# Side-Chain Substitutions at an Antibody–Thioredoxin Interface

The target, thioredoxin from an unclassified Pseudomonas: MPLIPVHGLSDLRELLESTRRQHPSLLLVGSQQWPPCVELQPKIALLATVLPEIRFYAFNVDDYEEDFLHIPLMELFSARQIKYLPSQVLLPCNGEARVISTANVQEIEQELADMH

The starting antibody Fv: VH: DVQLQESGPSLVKPSQTLSLTCSVTGDSFIFNPWSWIRKFPGNRLEYMGYVQDEERTFYNPSLKSRISITRDTSKNQYYLDLNSVTTEDTATYYCANTVLEYWGQGTLVTVSA VL: DIVLTQSPATLSVTPGNSVSLSCRASQSIGKYLHWYQQKSHESPRLLIKFASTLLSGIPSRFSGSGSGTDFTLSINSVETEDFGMYFCQQGLKLPFTFGGGTKLEIK

Here is the predicted structure of the unmutated complex.
């Protein structure tokens, strides 16, 4: 399963604010201009191949560098405690989005295994 | 618009610590790492490192035990400390954002007896 | 560290002519190559990111190409404000590294 790109703040907001989802999901928030994010993404893509029941999303902050676009993004990130790049967000089928404090792939896999 | 301004001494004696401040105004991304870069005489550029928070930092191995980069988010200020300087540390020092798109004006620091 | 080698070191050109500047990486960096312009007494200015993506506000006479290890910055019909230093930078691995620069000067 490839990572599903999230385009636009409207789609990102819906993904983060919904509390009912068809599939347990993981959202990867990152930048292609930042090596830690670039290093993590292929590892998560590999994880996606072994967890086909999980939906894996990617949101690229690089498209939102202009002043008028980043304020709404910063408000949304602050409300969900997305403070660092990369950030990993668990999206359970039922419940609130939750930021994972780890970028270690084995620990991320465990978090996903514990999620419905 | 984001604006970055370096400040600190322009002259430092050998063996002392070079301490610089980067003040960020205009627009502040709390989670954006802030970087220090220096340009030596002869136009060689060196990436020194970044800070995002106390636990998310990077230091160029060429500087490893001599460099510290810290921040004060309440003041929107970022600090470079380079210990035990020599004349080889004479350079123009810049702060910049994560993607190296926004740079400060640069400050020349001369290390001389 | 990834070494970037820029050539030529100096390029003399008459305004109106076109030029190409070369940057070669010591190992593959994919498209993670960025180009900067630095004029005397100024900070570096980002021109092109990811080998070929022109930043907003940069004249269309600038273009970039390449991937892997060989990269080119092209300036079609050089103007007098284009003279100065040009640096490439790899953004794939920390520490970020820069090429030694190409000085573009009037002939």
């Amino acid at each position: 399963m490839p990572l599903i790109p999230v385009h636009g703040l409207s789609d990102l907001r819906e993904l983060l604010e919904s509390t009912r989802r068809q599939h347990p999901s993981l959202l990867l928030v990152g930048s292609q201009q930042w090596p830690p994010c670039v290093e993590l993404q292929p590892k998560i893509a590999l994880l996606a191949t072994v967890l086909p029941e999980i939906r894996f999303y990617a949101f690229n902050v690089d498209d939102y560098e202009e002043d008028f676009l980043h304020i709404p993004l910063m408000e949304l990130f602050s409300a969900r405690q997305i403070k660092y790049l990369p950030s990993q967000v668990l999206l359970p089928c039922n419940g609130e989005a939750r930021v994972i404090s780890t970028a270690n792939v084995q620990e991320i896999e465990q978090e996903l295994a514990d999620m419905h | 618009d984001v604006q970055l301004q370096e400040s600190g001494p322009s002259l430092v004696k050998p063996s002392q610590t070079l301490s610089l401040t980067c003040s960020v105004t205009g627009d502040s991304f709390i989670f954006n790492p802030w970087s220090w870069i220096r340009k030596f005489p002869g136009n060689r550029l060196e990436y020194m490192g970044y800070v995002q928070d106390e636990e998310r930092t990077f230091y160029n191995p060429s500087l490893k035990s001599r460099i510290s980069i810290t921040r004060d988010t309440s003041k929107n200020q970022y600090y470079l400390d380079l210990n035990s300087v020599t004349t080889e540390d004479t350079a123009t020092y810049y702060c910049a954002n994560t993607v190296l798109e926004y740079w400060g004006q640069g400050t020349l620091v001369t290390v001389s007896a | 560290d990834i070494v970037l080698t820029q050539s030529p070191a100096t390029l003399s050109v008459t305004p109106g002519n076109s030029v190409s500047l070369s940057c070669r990486a010591s190992q593959s960096i994919g498209k993670y190559l960025h180009w900067y312009q630095q004029k005397s007494h100024e900070s570096p200015r980002l021109l092109i990111k990811f080998a070929s993506t022109l930043l907003s506000g940069i004249p269309s006479r600038f273009s970039g190409s390449g991937s892997g290890t060989d990269f080119t910055l092209s300036i079609n019909s050089v103007e007098t404000e284009d003279f100065g230093m040009y640096f490439c930078q790899q953004g794939l691995k920390l520490p970020f590294t820069f090429g030694g620069g190409t000085k573009l000067e009037i002939k």

Binder residues are labelled HC (heavy chain) or LC (light chain) and numbered sequentially along each chain; unlabelled residues belong to the target. All structures and binding effects described here are computed, and none has been measured.

The site spans three stretches of the target. Gln32 through Val38, including Trp34 and Pro35, meet both antibody chains. His70, Met74, Phe77 and the loop from Lys83 to Leu85 face the heavy chain. An acidic patch, Glu65 through Asp67, lies alongside. Each design is made from, and compared with, the best one so far, called the parent.

## The Contacts Around Trp34 and Tyr84

The first design has alanine in place of HC Thr98, a CDR-H3 residue that rests against Trp34. In this variant, the predicted bond with the target is stronger than in the parent. Alanine keeps the contact, and HC Asp1 no longer lies near the like charge of Asp67. A small nonpolar side chain probably suits the indole ring better than one carrying a hydroxyl. This design becomes the parent.

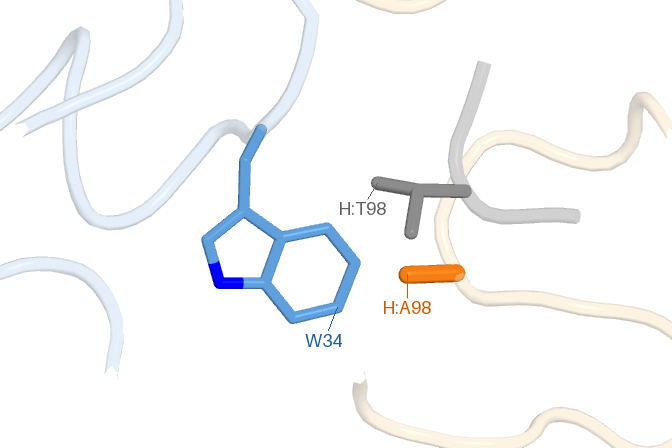
Alanine in place of HC Thr98 beside Trp34, with the old side chain gray, the new one orange and the target's residues blue. Here and below, any dashes link polar atoms that lie close in one sampled model; the description keeps to bonds found in a majority of the models.

Next come leucine in place of HC Phe29, isoleucine in place of HC Phe31 and tryptophan in place of LC Phe96. The first phenylalanine touches His70 and Met74, the second Phe77 and Ile82 through Leu85, and the third Trp34 and Pro35. With these substitutions, the binder is predicted to underperform the parent by a wide margin. No reliable complex emerges, so the loss cannot be traced to any one ring.

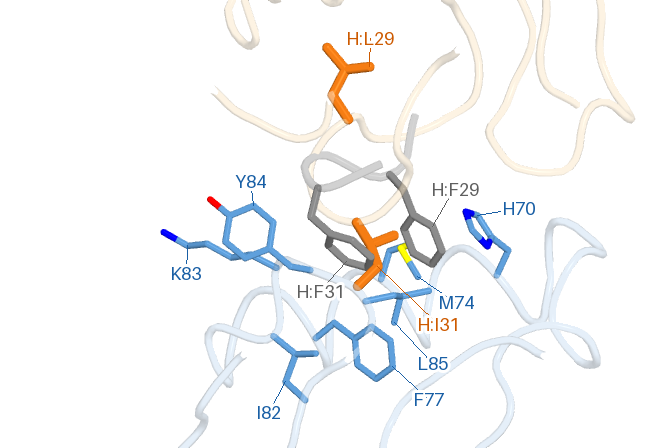
Isoleucine in place of HC Phe31 and leucine in place of HC Phe29, with His70, Met74, Phe77 and Ile82 through Leu85.

LC Tyr32 hydrogen-bonds to Gln32 and lies against Val38, while the framework residue LC Lys49 forms a salt bridge with Glu65. Relative to the parent, phenylalanine and isoleucine in their respective places make the Fv a much poorer predicted binder. Its position on the target becomes uncertain. Both substitutions remove polar groups, and either loss could be responsible.

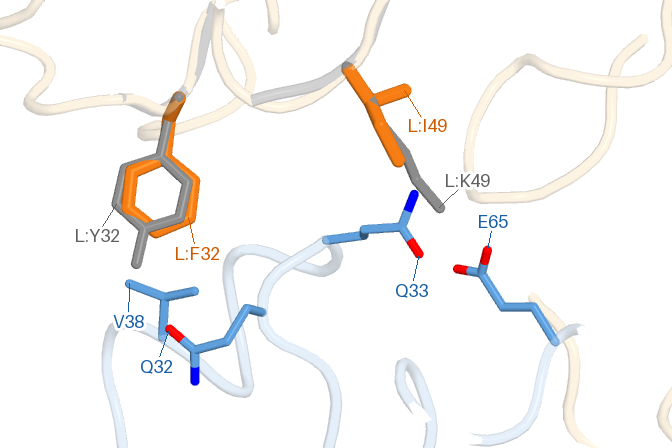
Phenylalanine in place of LC Tyr32 and isoleucine in place of LC Lys49, laid onto the parent's pose near Gln32, Gln33, Val38 and Glu65.

Another design puts tryptophan in place of HC Tyr50, which sits against Trp34 from CDR-H2. The computed bond is weaker than in the parent, and the binding geometry is unresolved. The larger ring may not fit beside the target's own tryptophan.

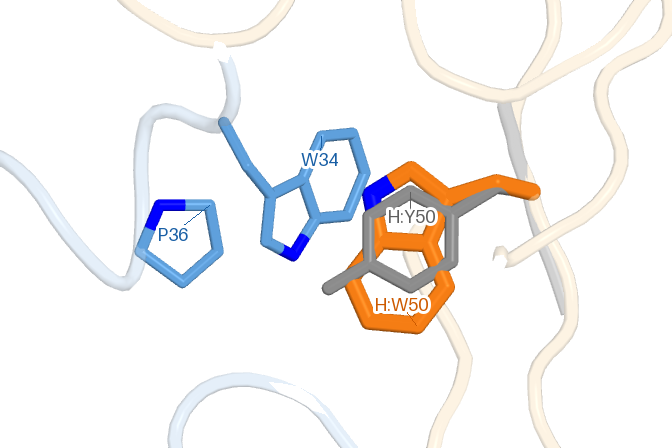
Tryptophan in place of HC Tyr50, with Trp34 and Pro36.

Now consider serine in place of HC Phe31, glutamine in place of HC Asp53 and tryptophan in place of LC Lys93. The phenylalanine covers Phe77 and the Tyr84 loop, the aspartate hydrogen-bonds to Tyr84, and the lysine grazes Pro35. So altered, the binder is expected to fall far short of the parent, and it has no dependable placement. Losing the broad phenyl surface is one plausible cause among the three changes.

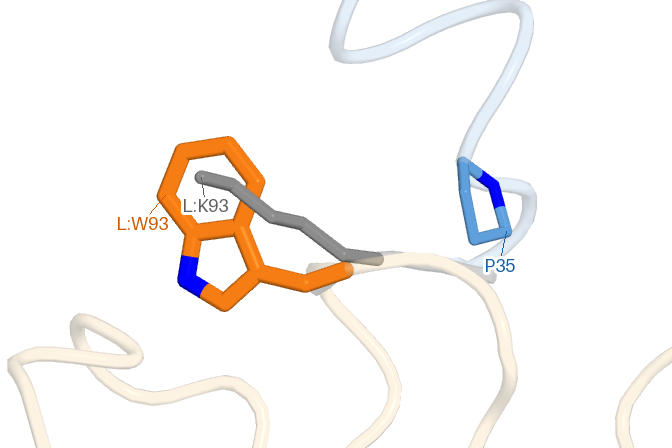
Tryptophan in place of LC Lys93, laid onto the parent's pose beside Pro35.

HC Arg56 lies along Tyr84 and hydrogen-bonds to the backbone of Ser101. Asparagine in its place, with tryptophan in place of LC Tyr32 at Gln32 and Val38, makes a poorer predicted binder. Again the complex is ill defined. Asparagine may be too short to reach, or tryptophan too bulky.

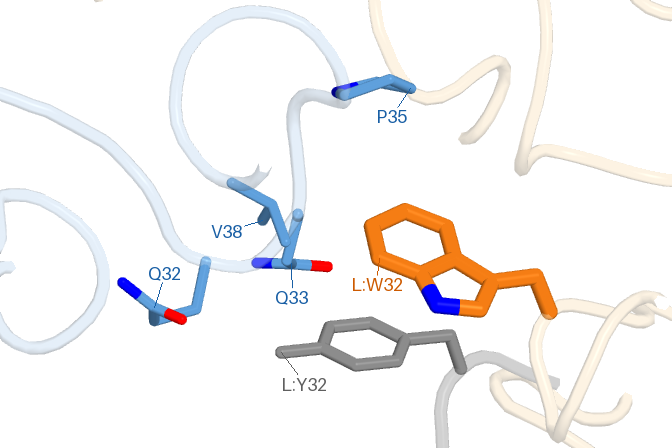
Tryptophan in place of LC Tyr32, with Gln32, Gln33, Pro35 and Val38.

## The Acidic Patch and the Gln33 Loop

The next substitution is lysine in place of HC Glu101, a CDR-H3 residue with no persistent target contact in the parent. In this variant, the predicted bond is far stronger. The lysine only brushes Glu65 and Glu66, but charges act at a distance, and the reversal likely turns repulsion from the acidic patch into attraction. The design becomes the parent.

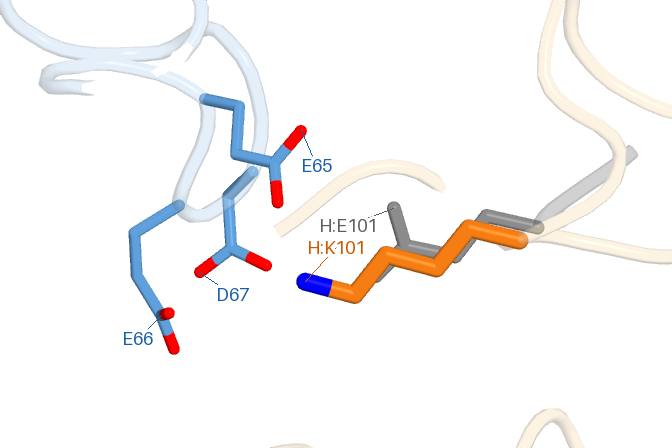
Lysine in place of HC Glu101, with Glu65, Glu66 and Asp67.

One design combines glutamate in place of HC Ile30, threonine in place of HC Val99 and lysine in place of LC Leu92. The isoleucine contacts Met74, the valine contacts Gln33, and the leucine skims Pro35 and Val38. With all three, the binder is predicted to underperform the parent. The glutamate finds no steady partner, the threonine stays on Gln33, and the lysine grazes Pro35 and Glu39. The lost Met74 contact may contribute, though no substitution is isolated.

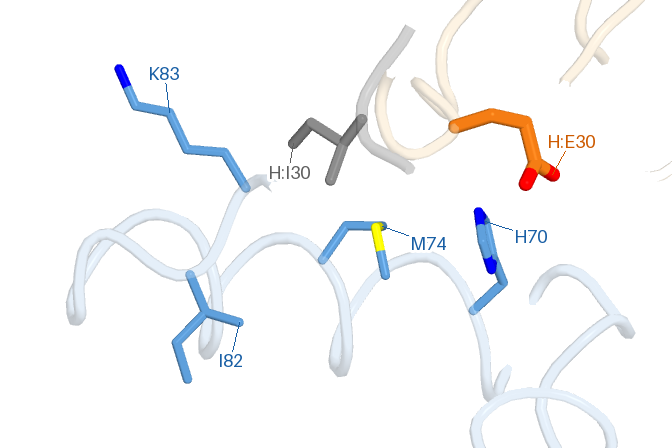
Glutamate in place of HC Ile30, with His70, Met74, Ile82 and Lys83.

LC Phe50, in CDR-L2, rests on Gln32 and Gln33. Valine in its place makes the Fv a roughly equivalent binder by prediction. Valine hardly reaches either glutamine, while HC Phe31 gains Trp34 and, like HC Asp53, stops resting on Tyr84. The ring at this position appears to contribute little. The parent is retained.

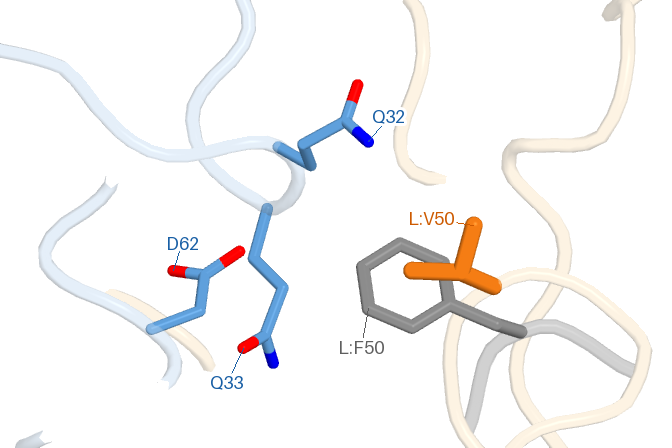
Valine in place of LC Phe50, with Gln32, Gln33 and Asp62.

## CDR-H1, CDR-L3 and Their Neighbours

Glutamate in place of HC Ile30, which touches Met74, is now paired with glutamate in place of LC Phe96, which touches Trp34 and Pro35. The modelled bond is stronger than in the parent, and the binder shifts on the target. HC Glu30 lightly meets Met74 and Lys83, and LC Glu96 retains Pro35. HC Asn32 hydrogen-bonds to the Lys83 backbone and takes up contact with Tyr84, which HC Phe31 and HC Asp53 release. The new seating may explain the gain, but neither glutamate can be credited alone. Both are carried forward.

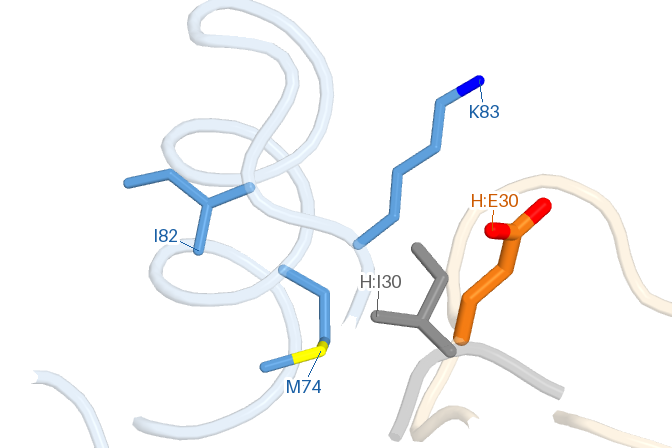
Glutamate in place of HC Ile30, with Met74, Ile82 and Lys83.

Lysine in place of LC Leu92, at the margin of Pro35 and Val38, is next examined alone. With it, the binder is expected to underperform the parent. The lysine adds only a glancing contact with Glu39. Across the interface, HC Asp53 regains its hydrogen bond to Tyr84, but HC Asn32 loses its bond to the Lys83 backbone, perhaps at a net cost.

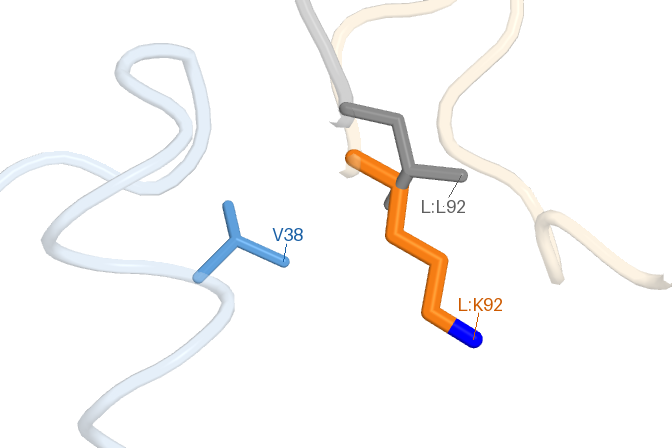
Lysine in place of LC Leu92, with Val38.

HC Ser35 just reaches Trp34. Relative to the parent, valine in its place makes a far poorer predicted binder. Valine has no lasting target contact, and HC Asn32 lets go of both the Lys83 backbone and Tyr84. A branched side chain at the base of CDR-H1 may disturb the loop's shape.

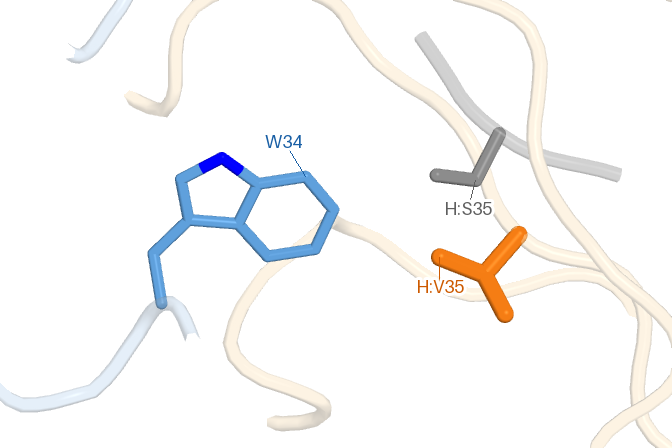
Valine in place of HC Ser35, with Trp34.

Another design has lysine in place of HC Tyr102, a CDR-H3 residue in faint contact with His70. Its computed bond is weaker than the parent's. The lysine engages nothing consistently, and the binder moves: HC Gln52 gains a hydrogen bond to the Leu85 backbone, while HC Asn32 loses its bond to Lys83. Positive charge evidently does not help everywhere in this loop.

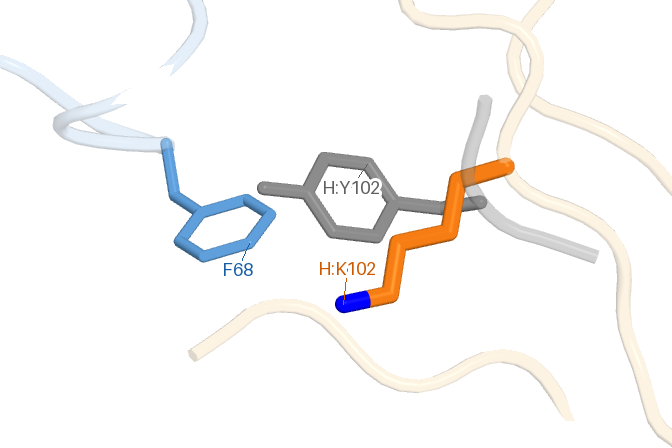
Lysine in place of HC Tyr102 near Phe68, with the parent laid onto the new pose.

Threonine in place of HC Val99, on Gln33, is next combined with lysine in place of LC Leu92, near Pro35 and Val38. With this pair, the binder is predicted to underperform the parent. Threonine keeps the Gln33 contact and lysine grazes Glu39, but HC Asn32 loses hydrogen bonds to the backbones of Lys83 and Leu85. Threonine thus fails to offset the cost seen with lysine alone.

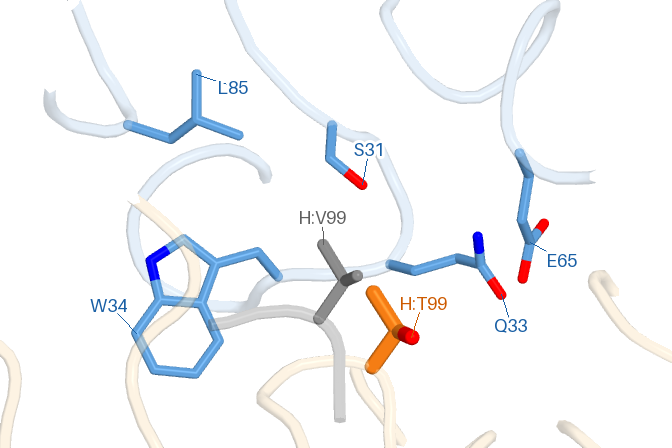
Threonine in place of HC Val99, with Ser31, Gln33, Trp34, Glu65 and Leu85.

The same two substitutions are then joined by isoleucine in place of HC Phe29, which lies against Met74. Relative to the parent, the three make a better predicted binder. Isoleucine has no steady target contact, yet the binder resettles. HC Asp27 hydrogen-bonds to His70, HC Glu30 lies against Lys83, and HC Thr99 hydrogen-bonds to Glu65, while HC Phe31 leaves Val61, His70 and Leu85. Only the isoleucine distinguishes this design from the preceding one, so in this background it makes the difference, probably by letting CDR-H1 sit differently. All three are carried forward.

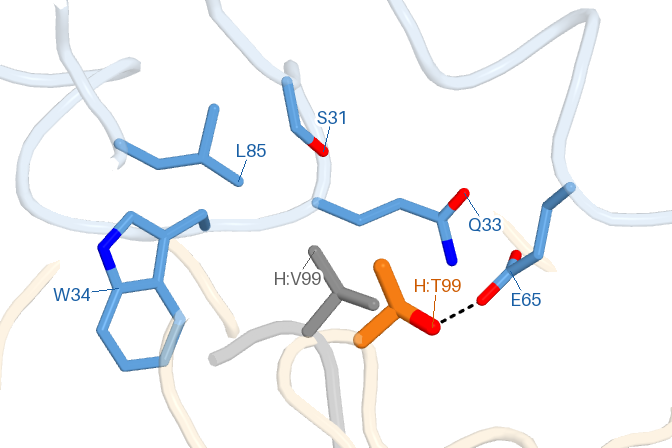
Threonine in place of HC Val99 in the triple variant, with Ser31, Gln33, Trp34, Glu65 and Leu85.

## The Borders of the Site

HC Tyr102 now grazes Glu65, and LC Lys49 grazes Gln33. With leucine in place of the tyrosine and glutamate in place of the lysine, the predicted bond is far weaker than in the parent. The glutamate hydrogen-bonds to Gln33, but the leucine has no stable contact, and HC Glu30 and HC Asn32 lose interactions with Lys83. Added negative charge near the acidic patch may be costly, as may removal of the tyrosine.

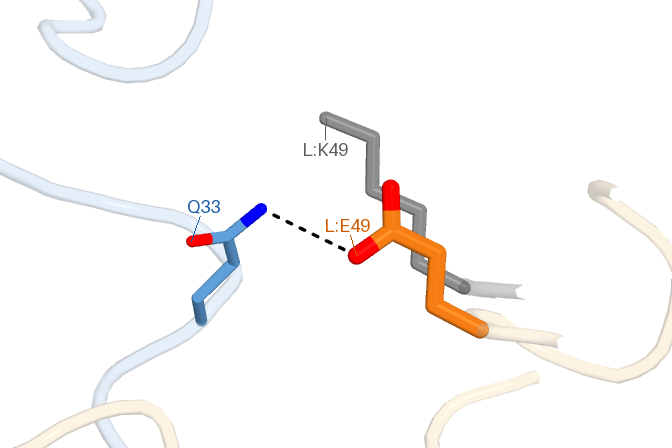
Glutamate in place of LC Lys49, with Gln33.

Leucine in place of HC Tyr102, beside Glu65, is also paired with tyrosine in place of LC Leu94, which lies on Pro35 and Pro36. The binder is expected to underperform the parent greatly, and no trustworthy pose is found. Tyrosine may crowd the prolines, although the leucine shared with the preceding design is also suspect.

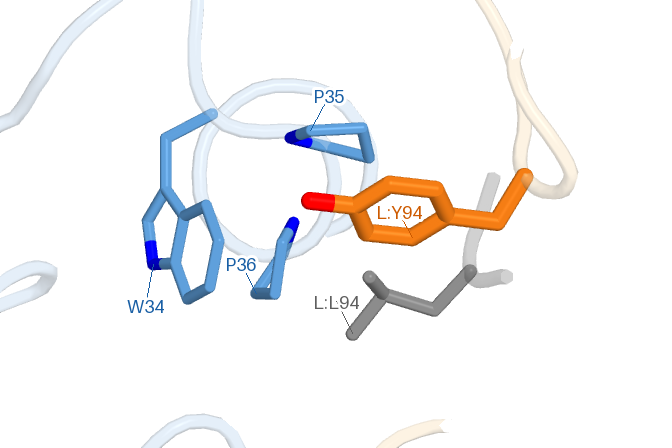
Tyrosine in place of LC Leu94, with Trp34, Pro35 and Pro36.

HC Phe31 sits among Met74, Phe77, Ser78, Ile82 and Lys83, whereas LC Leu55 has no regular target contact. Tryptophan and glutamate in their respective places make a poorer predicted binder than the parent. Tryptophan loses Phe77, and glutamate lands near the like charge of Glu65. Either poorer fit or repulsion could account for the decline.

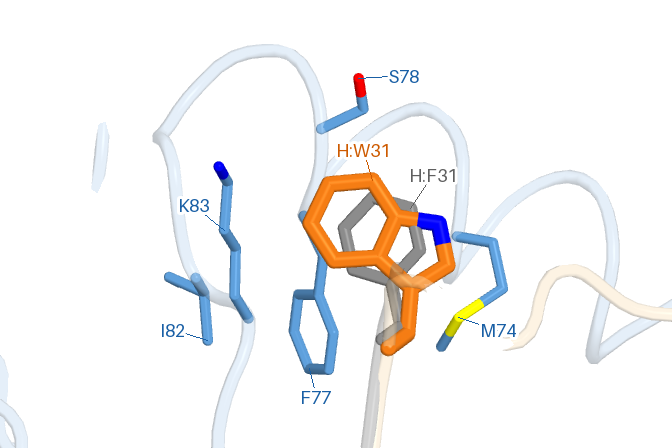
Tryptophan in place of HC Phe31, with Met74, Phe77, Ser78, Ile82 and Lys83.

## The Assembled Interface

The best design overall carries HC Ile29, HC Glu30, HC Ala98, HC Thr99, HC Lys101, LC Lys92 and LC Glu96. It is predicted to bind far better than the starting Fv, with a confidently modelled interface.

Its sequence: VH: DVQLQESGPSLVKPSQTLSLTCSVTGDSIEFNPWSWIRKFPGNRLEYMGYVQDEERTFYNPSLKSRISITRDTSKNQYYLDLNSVTTEDTATYYCANATLKYWGQGTLVTVSA VL: DIVLTQSPATLSVTPGNSVSLSCRASQSIGKYLHWYQQKSHESPRLLIKFASTLLSGIPSRFSGSGSGTDFTLSINSVETEDFGMYFCQQGKKLPETFGGGTKLEIK

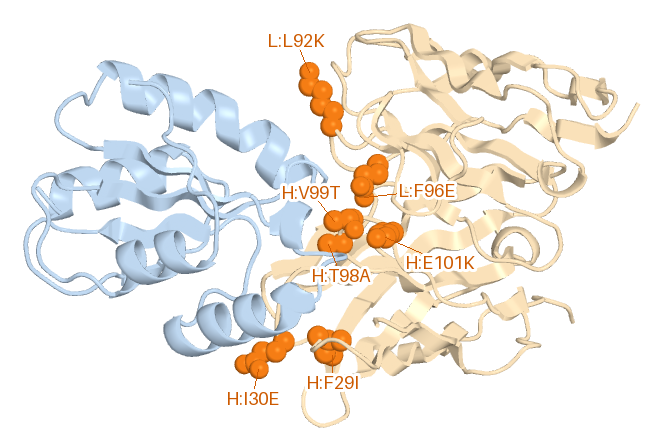
The whole final complex, with the target pale blue, the binder pale orange and side chains that differ from the start as orange spheres.

The predictions favor a close-fitting surface around Trp34, supplied by HC Pro33, HC Tyr50 and a small HC Ala98, with LC Leu94 over Pro35 and Pro36. They favor phenylalanine at HC 31, against Met74, Phe77 and Ile82. Polar groups complete the fit: HC Asp27 bonds to His70, HC Asn32 and HC Gln52 to the backbone flanking Tyr84, HC Asp53 to Tyr84 itself, HC Arg56 to the Ser101 backbone, and LC Tyr32 to Gln32.

They also favor complementary charge. HC Lys101, the clearest single gain, forms a salt bridge with Glu66 in the best design, and HC Glu30 forms one with Lys83. HC Thr99 and LC Lys92 appear in an improved design only alongside HC Ile29, so the three are best kept together.

The predictions disfavor acidic residues near Glu65 and Glu66, tryptophan at HC 50 and valine at HC 35. Every design that replaces HC Phe31, HC Tyr102, LC Tyr32 or LC Lys49 also fares worse, although most of that evidence comes from combined substitutions.